# A minibinder for a DUF3368 domain-containing protein

Target, a DUF3368 domain-containing protein from Acidobacteriota: MKVVIADASCLILLTNLDQLDTLEKLYGEVWITGTVSAEYGLALPSFITIHDPTESSSLTKLLTTLDAGEASSIALALENQGCRIIIDEKKGRRIALTLGLDLTGTLGVLAEAAKLGFIKIDAALVDRLKTLGFRLSDELREEFLSGS

Starting binder: QEERKRLAEALFEEAFNFYDYYRRRGKSSEKVELLKQIAVELDEIIDSDDEERYEEIMEKARKKLKELKKQ

Backbone model:
């Protein structure tokens, strides 16, 4: 089973959507760093476990450009070959892509959950995403709603 | 400079979001690979001083994203 590492933004957004359990349905177990746990600030369900990177050199370099949650998450991902990392923030996303990590955003999580039938993406859910500050182009919104 | 960076970042986010969506929905690998290539090229020019490369990549990305939307 592939290790999945989440950032705080994903946890907060899914919590606000009442969709945090979707991570369990998709992945079973999800890893976060201690820094991400502190940023999230709420009690963790049992499927979310805390794992920290063990090497300081990658983390130190990443902290020069990223916040602590993202830096720790990417550092952890670098130590776990073949993992997936969930990142919504622009800088972290770009760095993870450049490093060749298997990354997805919260939209990818919701898309995969919808494909597997764990959730239904309707206009109400999309409207809640926009209310929470997530911007979707009109074209991507139509893709979500059509199921294609 | 700041406006150029903002525009390239916005287009990167659009390309990545489509890449992520198609990849996770199990769409055609051709669309997925094209979108990934677009996102990588945009990432390369976001902080670049090369104005000719910037304009080349931005025009290419806008055109390709528009074409993908028609399908």

All structures and effects described here come from computation, not from experiment.

## Around target R93 and R94

The first candidate is E13→D/K27→M/I46→V. In the starting binder, our parent sequence, E13 lies against target K90 and forms a salt bridge with R93, K27 hydrogen-bonds to the backbone of target S148, and I46 rests on target R94. The modeled complex suggests that these changes leave binding about the same, so the parent stays. D13 and V46 keep their predecessors' contacts, M27 only grazes target E143, and binder N17 gains a hydrogen bond to target R93. The shorter side chains seem to do much the same job.

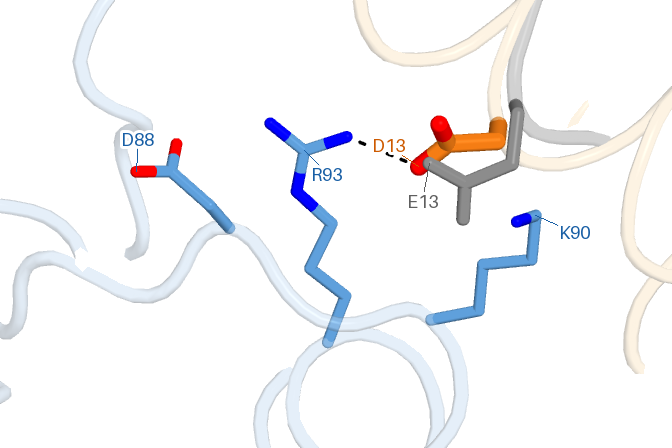
E13→D beside target D88, K90 and R93, with the old side chain gray, the new one orange and target residues blue. Dashes in these pictures mark polar contacts in a single prediction; only those that persist from model to model count as bonds in the text.

Next comes F16→W/Y21→R/D43→W. Binder F16 sits against target R93 and L103, and Y21 against A111, L140, E143 and F144. D43, on binder helix 2, forms a salt bridge with target R94 and a hydrogen bond with T98. Predicted binding goes down sharply with this trio, and it is dropped. No reliable placement emerges for the binder. Crowding by either tryptophan, or a charge among nonpolar neighbors at position 21, could be responsible.

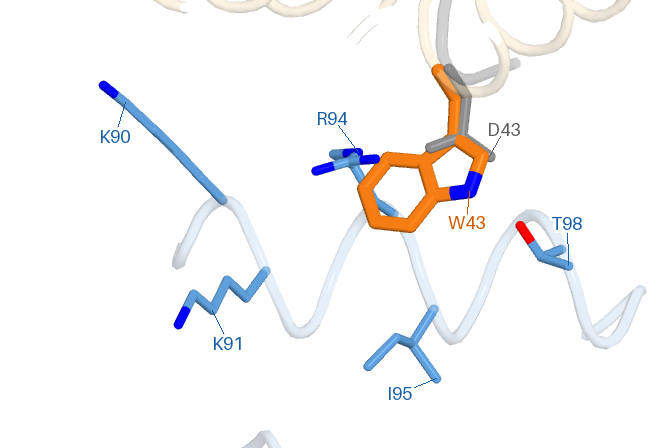
D43→W overlaid on the parent's pose, with target K90, K91, R94, I95 and T98.

In E14→L/G26→L/D43→Y, the changes remove an acid near target E139, a loop glycine that skims target K115, and again the aspartate facing target R94 and T98. Predicted binding strength seems far lower than for the parent, which is retained. The complex is too uncertain to inspect. A large ring may fit poorly at position 43, though losing the flexible glycine could also distort the binder's loop.

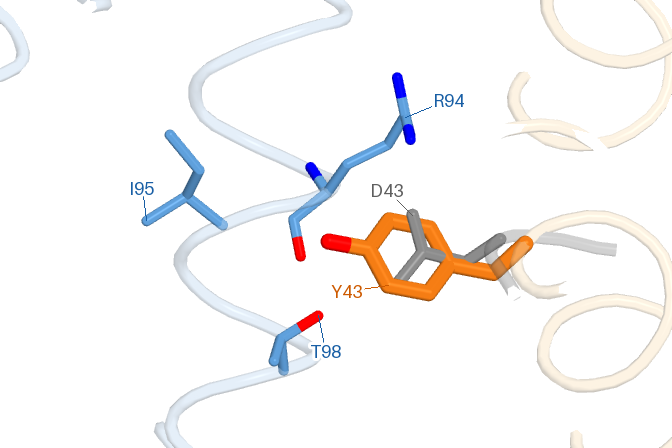
D43→Y overlaid on the parent's pose, near target R94, I95 and T98.

F16→K alone replaces the ring lying against target R93 and L103. The model suggests that this greatly loosens binding, and F16 stays. No convincing pose is found. Lysine probably covers the leucine poorly while bringing a positive charge next to the arginine.

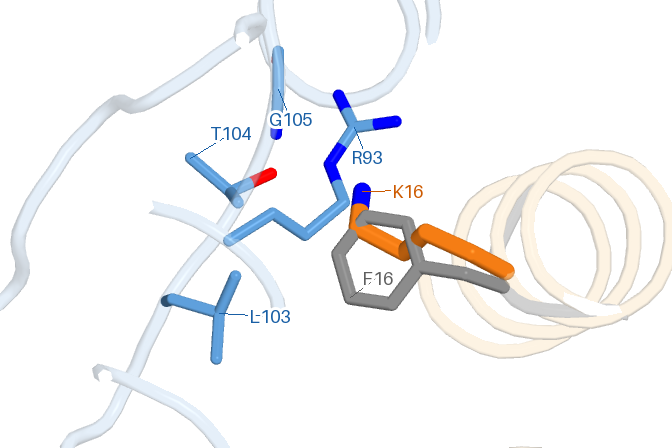
F16→K overlaid on the parent's pose, among target R93, L103, T104 and G105.

D43→N exchanges the acid that pairs with target R94 and hydrogen-bonds to T98 for an amide of similar size. For this change, predicted binding goes up, and N43 enters the parent sequence. The salt bridge is gone, but N43 hydrogen-bonds to both the side chain and backbone of target R94, and still to T98. Asparagine can donate as well as accept hydrogen bonds, which may suit this spot better than a charge does.

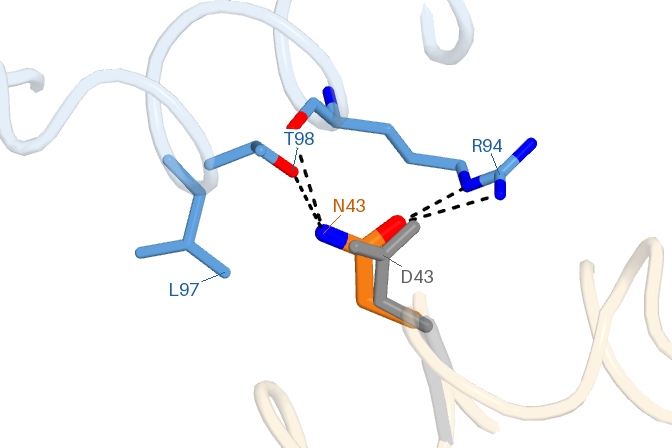
D43→N with target R94, L97 and T98.

## The loop at target T104

D20→A trims a helix 1 residue that hydrogen-bonds to target T104 and to the backbone of G105 and G108. Binding strength for this variant is predicted to be far below the parent's, so D20 remains. The binder no longer has a well-defined position. Aspartate probably anchors it by accepting hydrogen bonds where a target helix begins, which a methyl group cannot do.

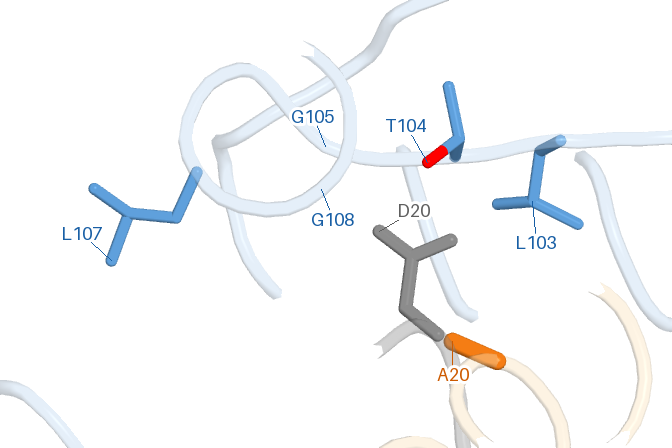
D20→A near target L103, T104, G105, L107 and G108.

F16→K/D20→Y/R25→T alters the ring against target R93 and L103, the aspartate at target T104, and an arginine bonded to the backbone of target G147. The modeling suggests that the combination severely weakens binding, and it is set aside. There is no trustworthy pose to examine. F16→K had this effect alone, so we learn little about the other changes.

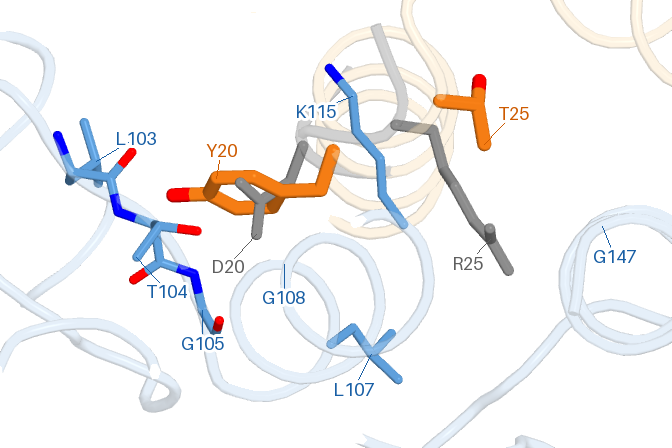
D20→Y/R25→T overlaid on the parent's pose, with target L103, T104, G105, L107, G108, K115 and G147.

## Target E143 and the binder's margins

F18→W enlarges a ring that rests on target E139 and L140. Here predicted binding stays put, as does the parent. W18 keeps those neighbors and also reaches target E143. The site evidently has room, but extra contact need not bring a gain.

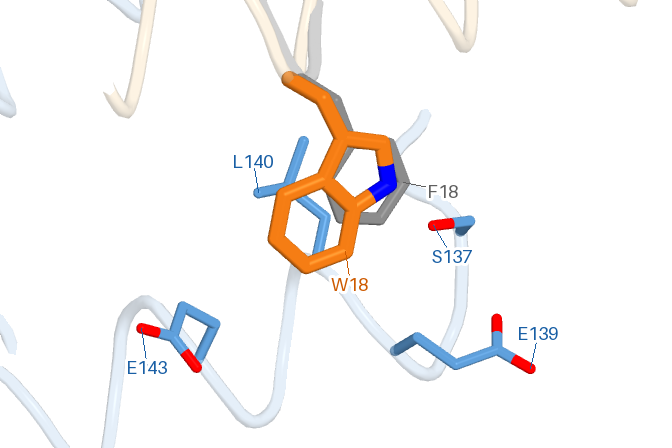
F18→W beside target S137, E139, L140 and E143.

K27→R changes a loop lysine with no consistent target contact in the current parent. Computed binding strength seems level with the parent's, and the change is not kept. R27 hydrogen-bonds to the backbone of target G147, and binder N43 now touches target L97. A bond from a flexible loop may be worth little when water competes for it.

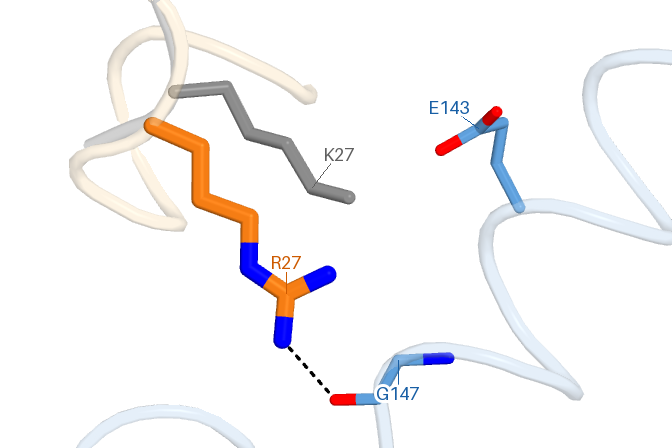
K27→R with target E143 and G147.

Q1→N shortens the binder's first residue, which has no lasting contact with the target. The modeled complex suggests that binding is essentially unchanged, and the parent stands. N1 makes no steady contact either, which likely explains the result.

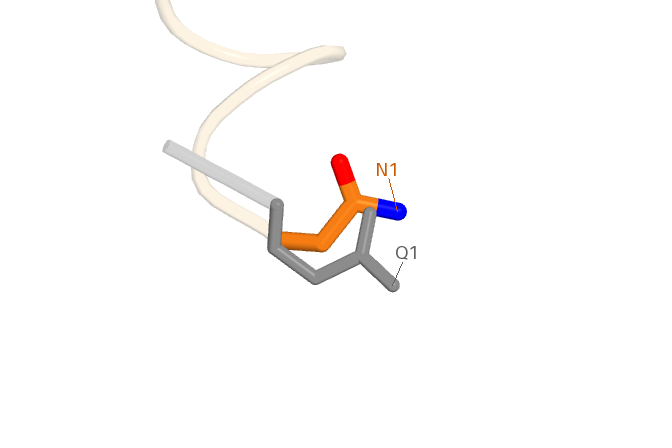
Q1→N, with no target residue close enough to draw.

## The middle of helix 1 and its neighbors

F12→I/D20→N/D47→V changes a ring lying across target R93, R94 and L97, the aspartate at target T104, and a loop acid paired with target R94. With this set, predicted binding falls steeply, and the parent is retained. The model cannot place the binder with confidence. Asparagine may accept the target's backbone hydrogen bonds less well than aspartate, but the lost ring or salt bridge could matter just as much.

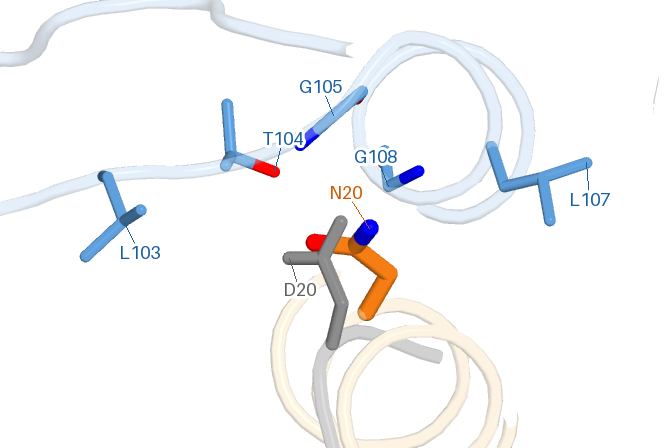
D20→N overlaid on the parent's pose, near target L103, T104, G105, L107 and G108.

The following candidate is F18→W/Y21→V/R25→S. Binder F18 touches target E139 and L140; Y21 contacts A111, L140, E143 and F144 and bonds to the E143 backbone; R25 bonds to the G147 backbone. Predicted binding strength is about equal to the parent's, so nothing is carried forward. W18 again reaches target E143, V21 settles against L107, L140 and F144, and S25 only brushes A111 and K115. A small hydrophobic residue apparently can stand in for the tyrosine here.

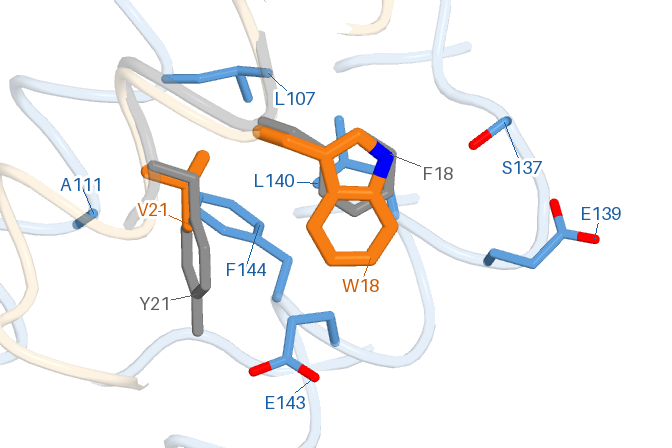
Y21→V/F18→W with target L107, A111, S137, E139, L140, E143 and F144.

In A10→E/E14→T/R23→T, binder A10 has no regular partner, E14 lies near the like-charged target E139, and R23 pairs with target D102 and bonds to the L103 backbone. The model suggests that these changes make little difference to binding, and they are not adopted. None of the new residues holds a target contact, but binder R24 picks up a bond to the backbone of target L103. That, or relief of the repulsion, may offset the loss of R23.

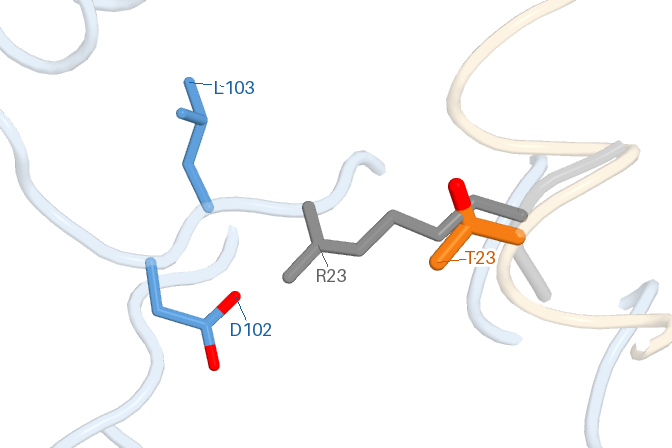
R23→T near target D102 and L103.

## Along the length of helix 1

E13→M/F18→W/R25→L replaces the acid beside target K90 and R93, the ring on target E139 and L140, and the arginine bonded to target G147. Predicted binding goes up for this candidate, which becomes the parent sequence. M13 gives up the salt bridge but lies along target K90 and R93, and W18 adds E143. L25 rests against target K115 and hydrogen-bonds to it through its own backbone. Lysine and arginine have long nonpolar stems, which may welcome methionine and leucine. F18→W was neutral alone, so the other changes probably contribute, but their shares are unknown.

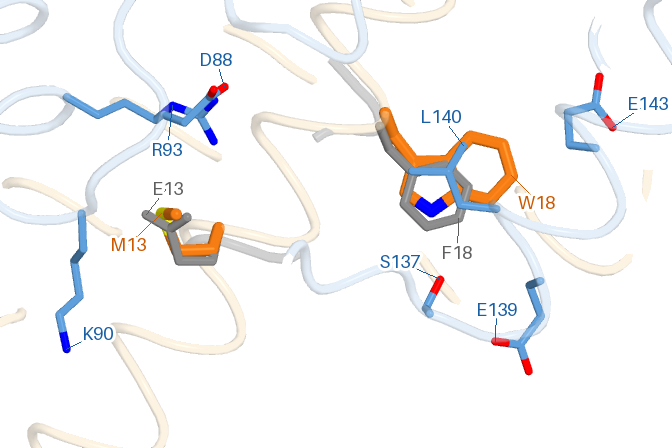
F18→W/E13→M with target D88, K90, R93, S137, E139, L140 and E143.

Y21→V/K27→R/K31→T changes the tyrosine against target A111, L140, E143 and F144, plus two lysines without steady target contacts. Computed binding strength seems higher than for the parent, and all three changes are carried forward. V21 meets target L107, L140 and F144, R27 forms a salt bridge with E143, and T31 has no stable partner. Binder Y22, R24 and L25 gain contact with target E143, A111 and G147 respectively, while binder R23 loses its salt bridge to target D102. Y21→V and K27→R each appeared in a neutral candidate earlier, so the gain may depend on combination, with valine perhaps leaving room for its neighbors.

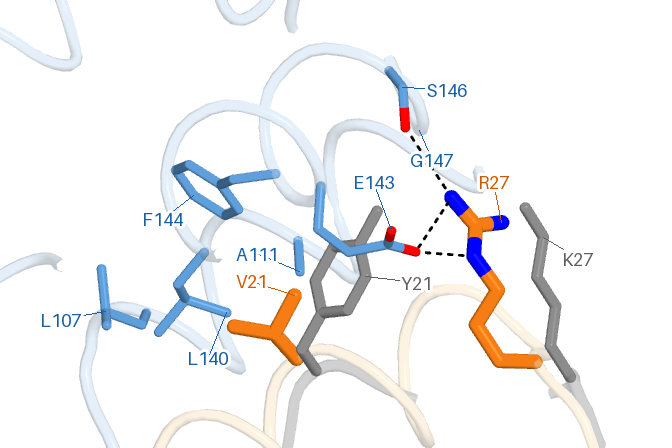
Y21→V/K27→R with target L107, A111, L140, E143, F144, S146 and G147.

In N17→D/D20→A/V40→E, binder N17 bonds to target R93 and touches L107, D20 holds the target's T104 loop, and V40 rests on target L97. The modeled complex suggests that binding loosens greatly, and the parent stays. D17 forms a salt bridge with target R93 and E40 still touches L97, but A20 scarcely reaches T104, G105 and G108. Binder R24 also loses its bond to target T104. Given the result for D20→A alone, the missing aspartate is the likeliest cause, and the new salt bridge does not make up for it.

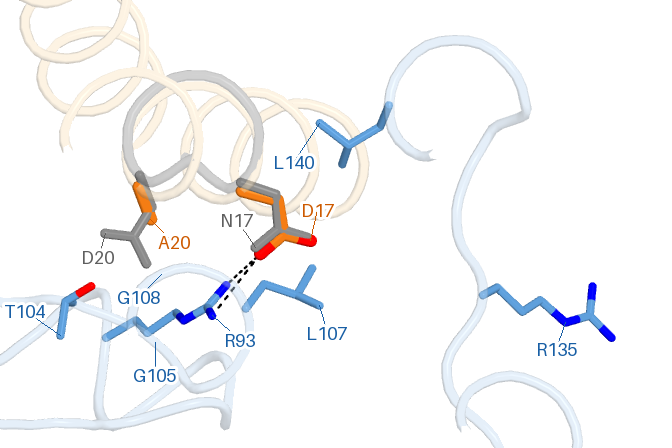
N17→D/D20→A with target R93, T104, G105, L107, G108, R135 and L140.

E14→Q/R23→G/L25→I alters an acid that grazes target S137, an arginine bonded to the backbone of target L103, and a leucine contacting target A111, K115 and G147. For this combination, predicted binding goes down, and the parent is kept. Q14 and G23 make no lasting contacts, and I25 touches target A111 and E143, losing K115 and G147. Since an earlier candidate tolerated replacing E14 and R23, glycine's tendency to destabilize helices or isoleucine's different shape may be the problem.

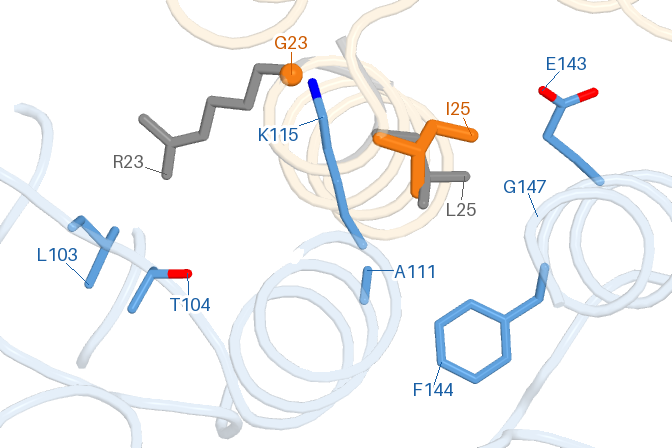
L25→I/R23→G with target L103, T104, A111, K115, E143, F144 and G147.

## The whole interface

The best design carries E13→M/F18→W/Y21→V/R25→L/K27→R/K31→T/D43→N. It is predicted to bind far better than the starting binder, with a confidently modeled interface.

Final binder: QEERKRLAEALFMEAFNWYDVYRRLGRSSETVELLKQIAVELNEIIDSDDEERYEEIMEKARKKLKELKKQ

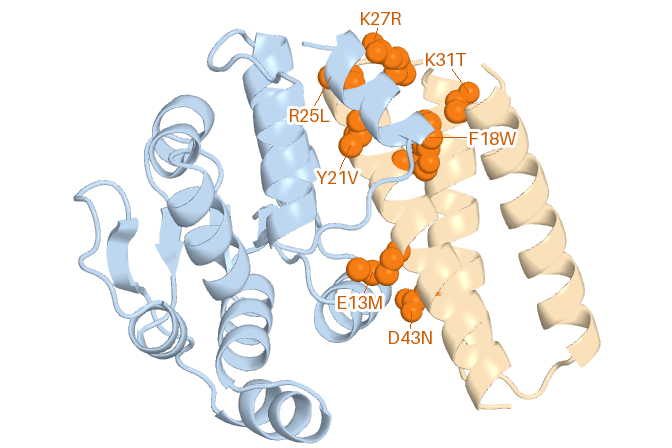
The final complex, with the target pale blue, the binder pale orange and side chains that differ from the start as orange spheres.

The predictions most clearly favor keeping two residues on binder helix 1: aspartate at 20, bonded to target T104 and the G105 and G108 backbone, and phenylalanine at 16, against target R93 and L103. On helix 2, they favor asparagine over aspartate at 43, facing target R94 and T98. Binder F12, V40, I46 and D47 also line the target's R93–L97 stretch, though none was tested alone.

Elsewhere, the favored design has methionine at 13 along target K90 and R93, an aromatic at 18 over target L140, valine at 21 against target L107 and F144, leucine at 25 beside target A111 and K115, and arginine at 27 paired with target E143. Support for these comes from combinations.

The models argue against alanine at binder position 20 and lysine at 16. Less certainly, they disfavor other replacements at 20, bulky rings at 43, and glycine at 23 together with isoleucine at 25. Overall, they favor well-placed hydrogen bonds and snug nonpolar contact over simply adding salt bridges.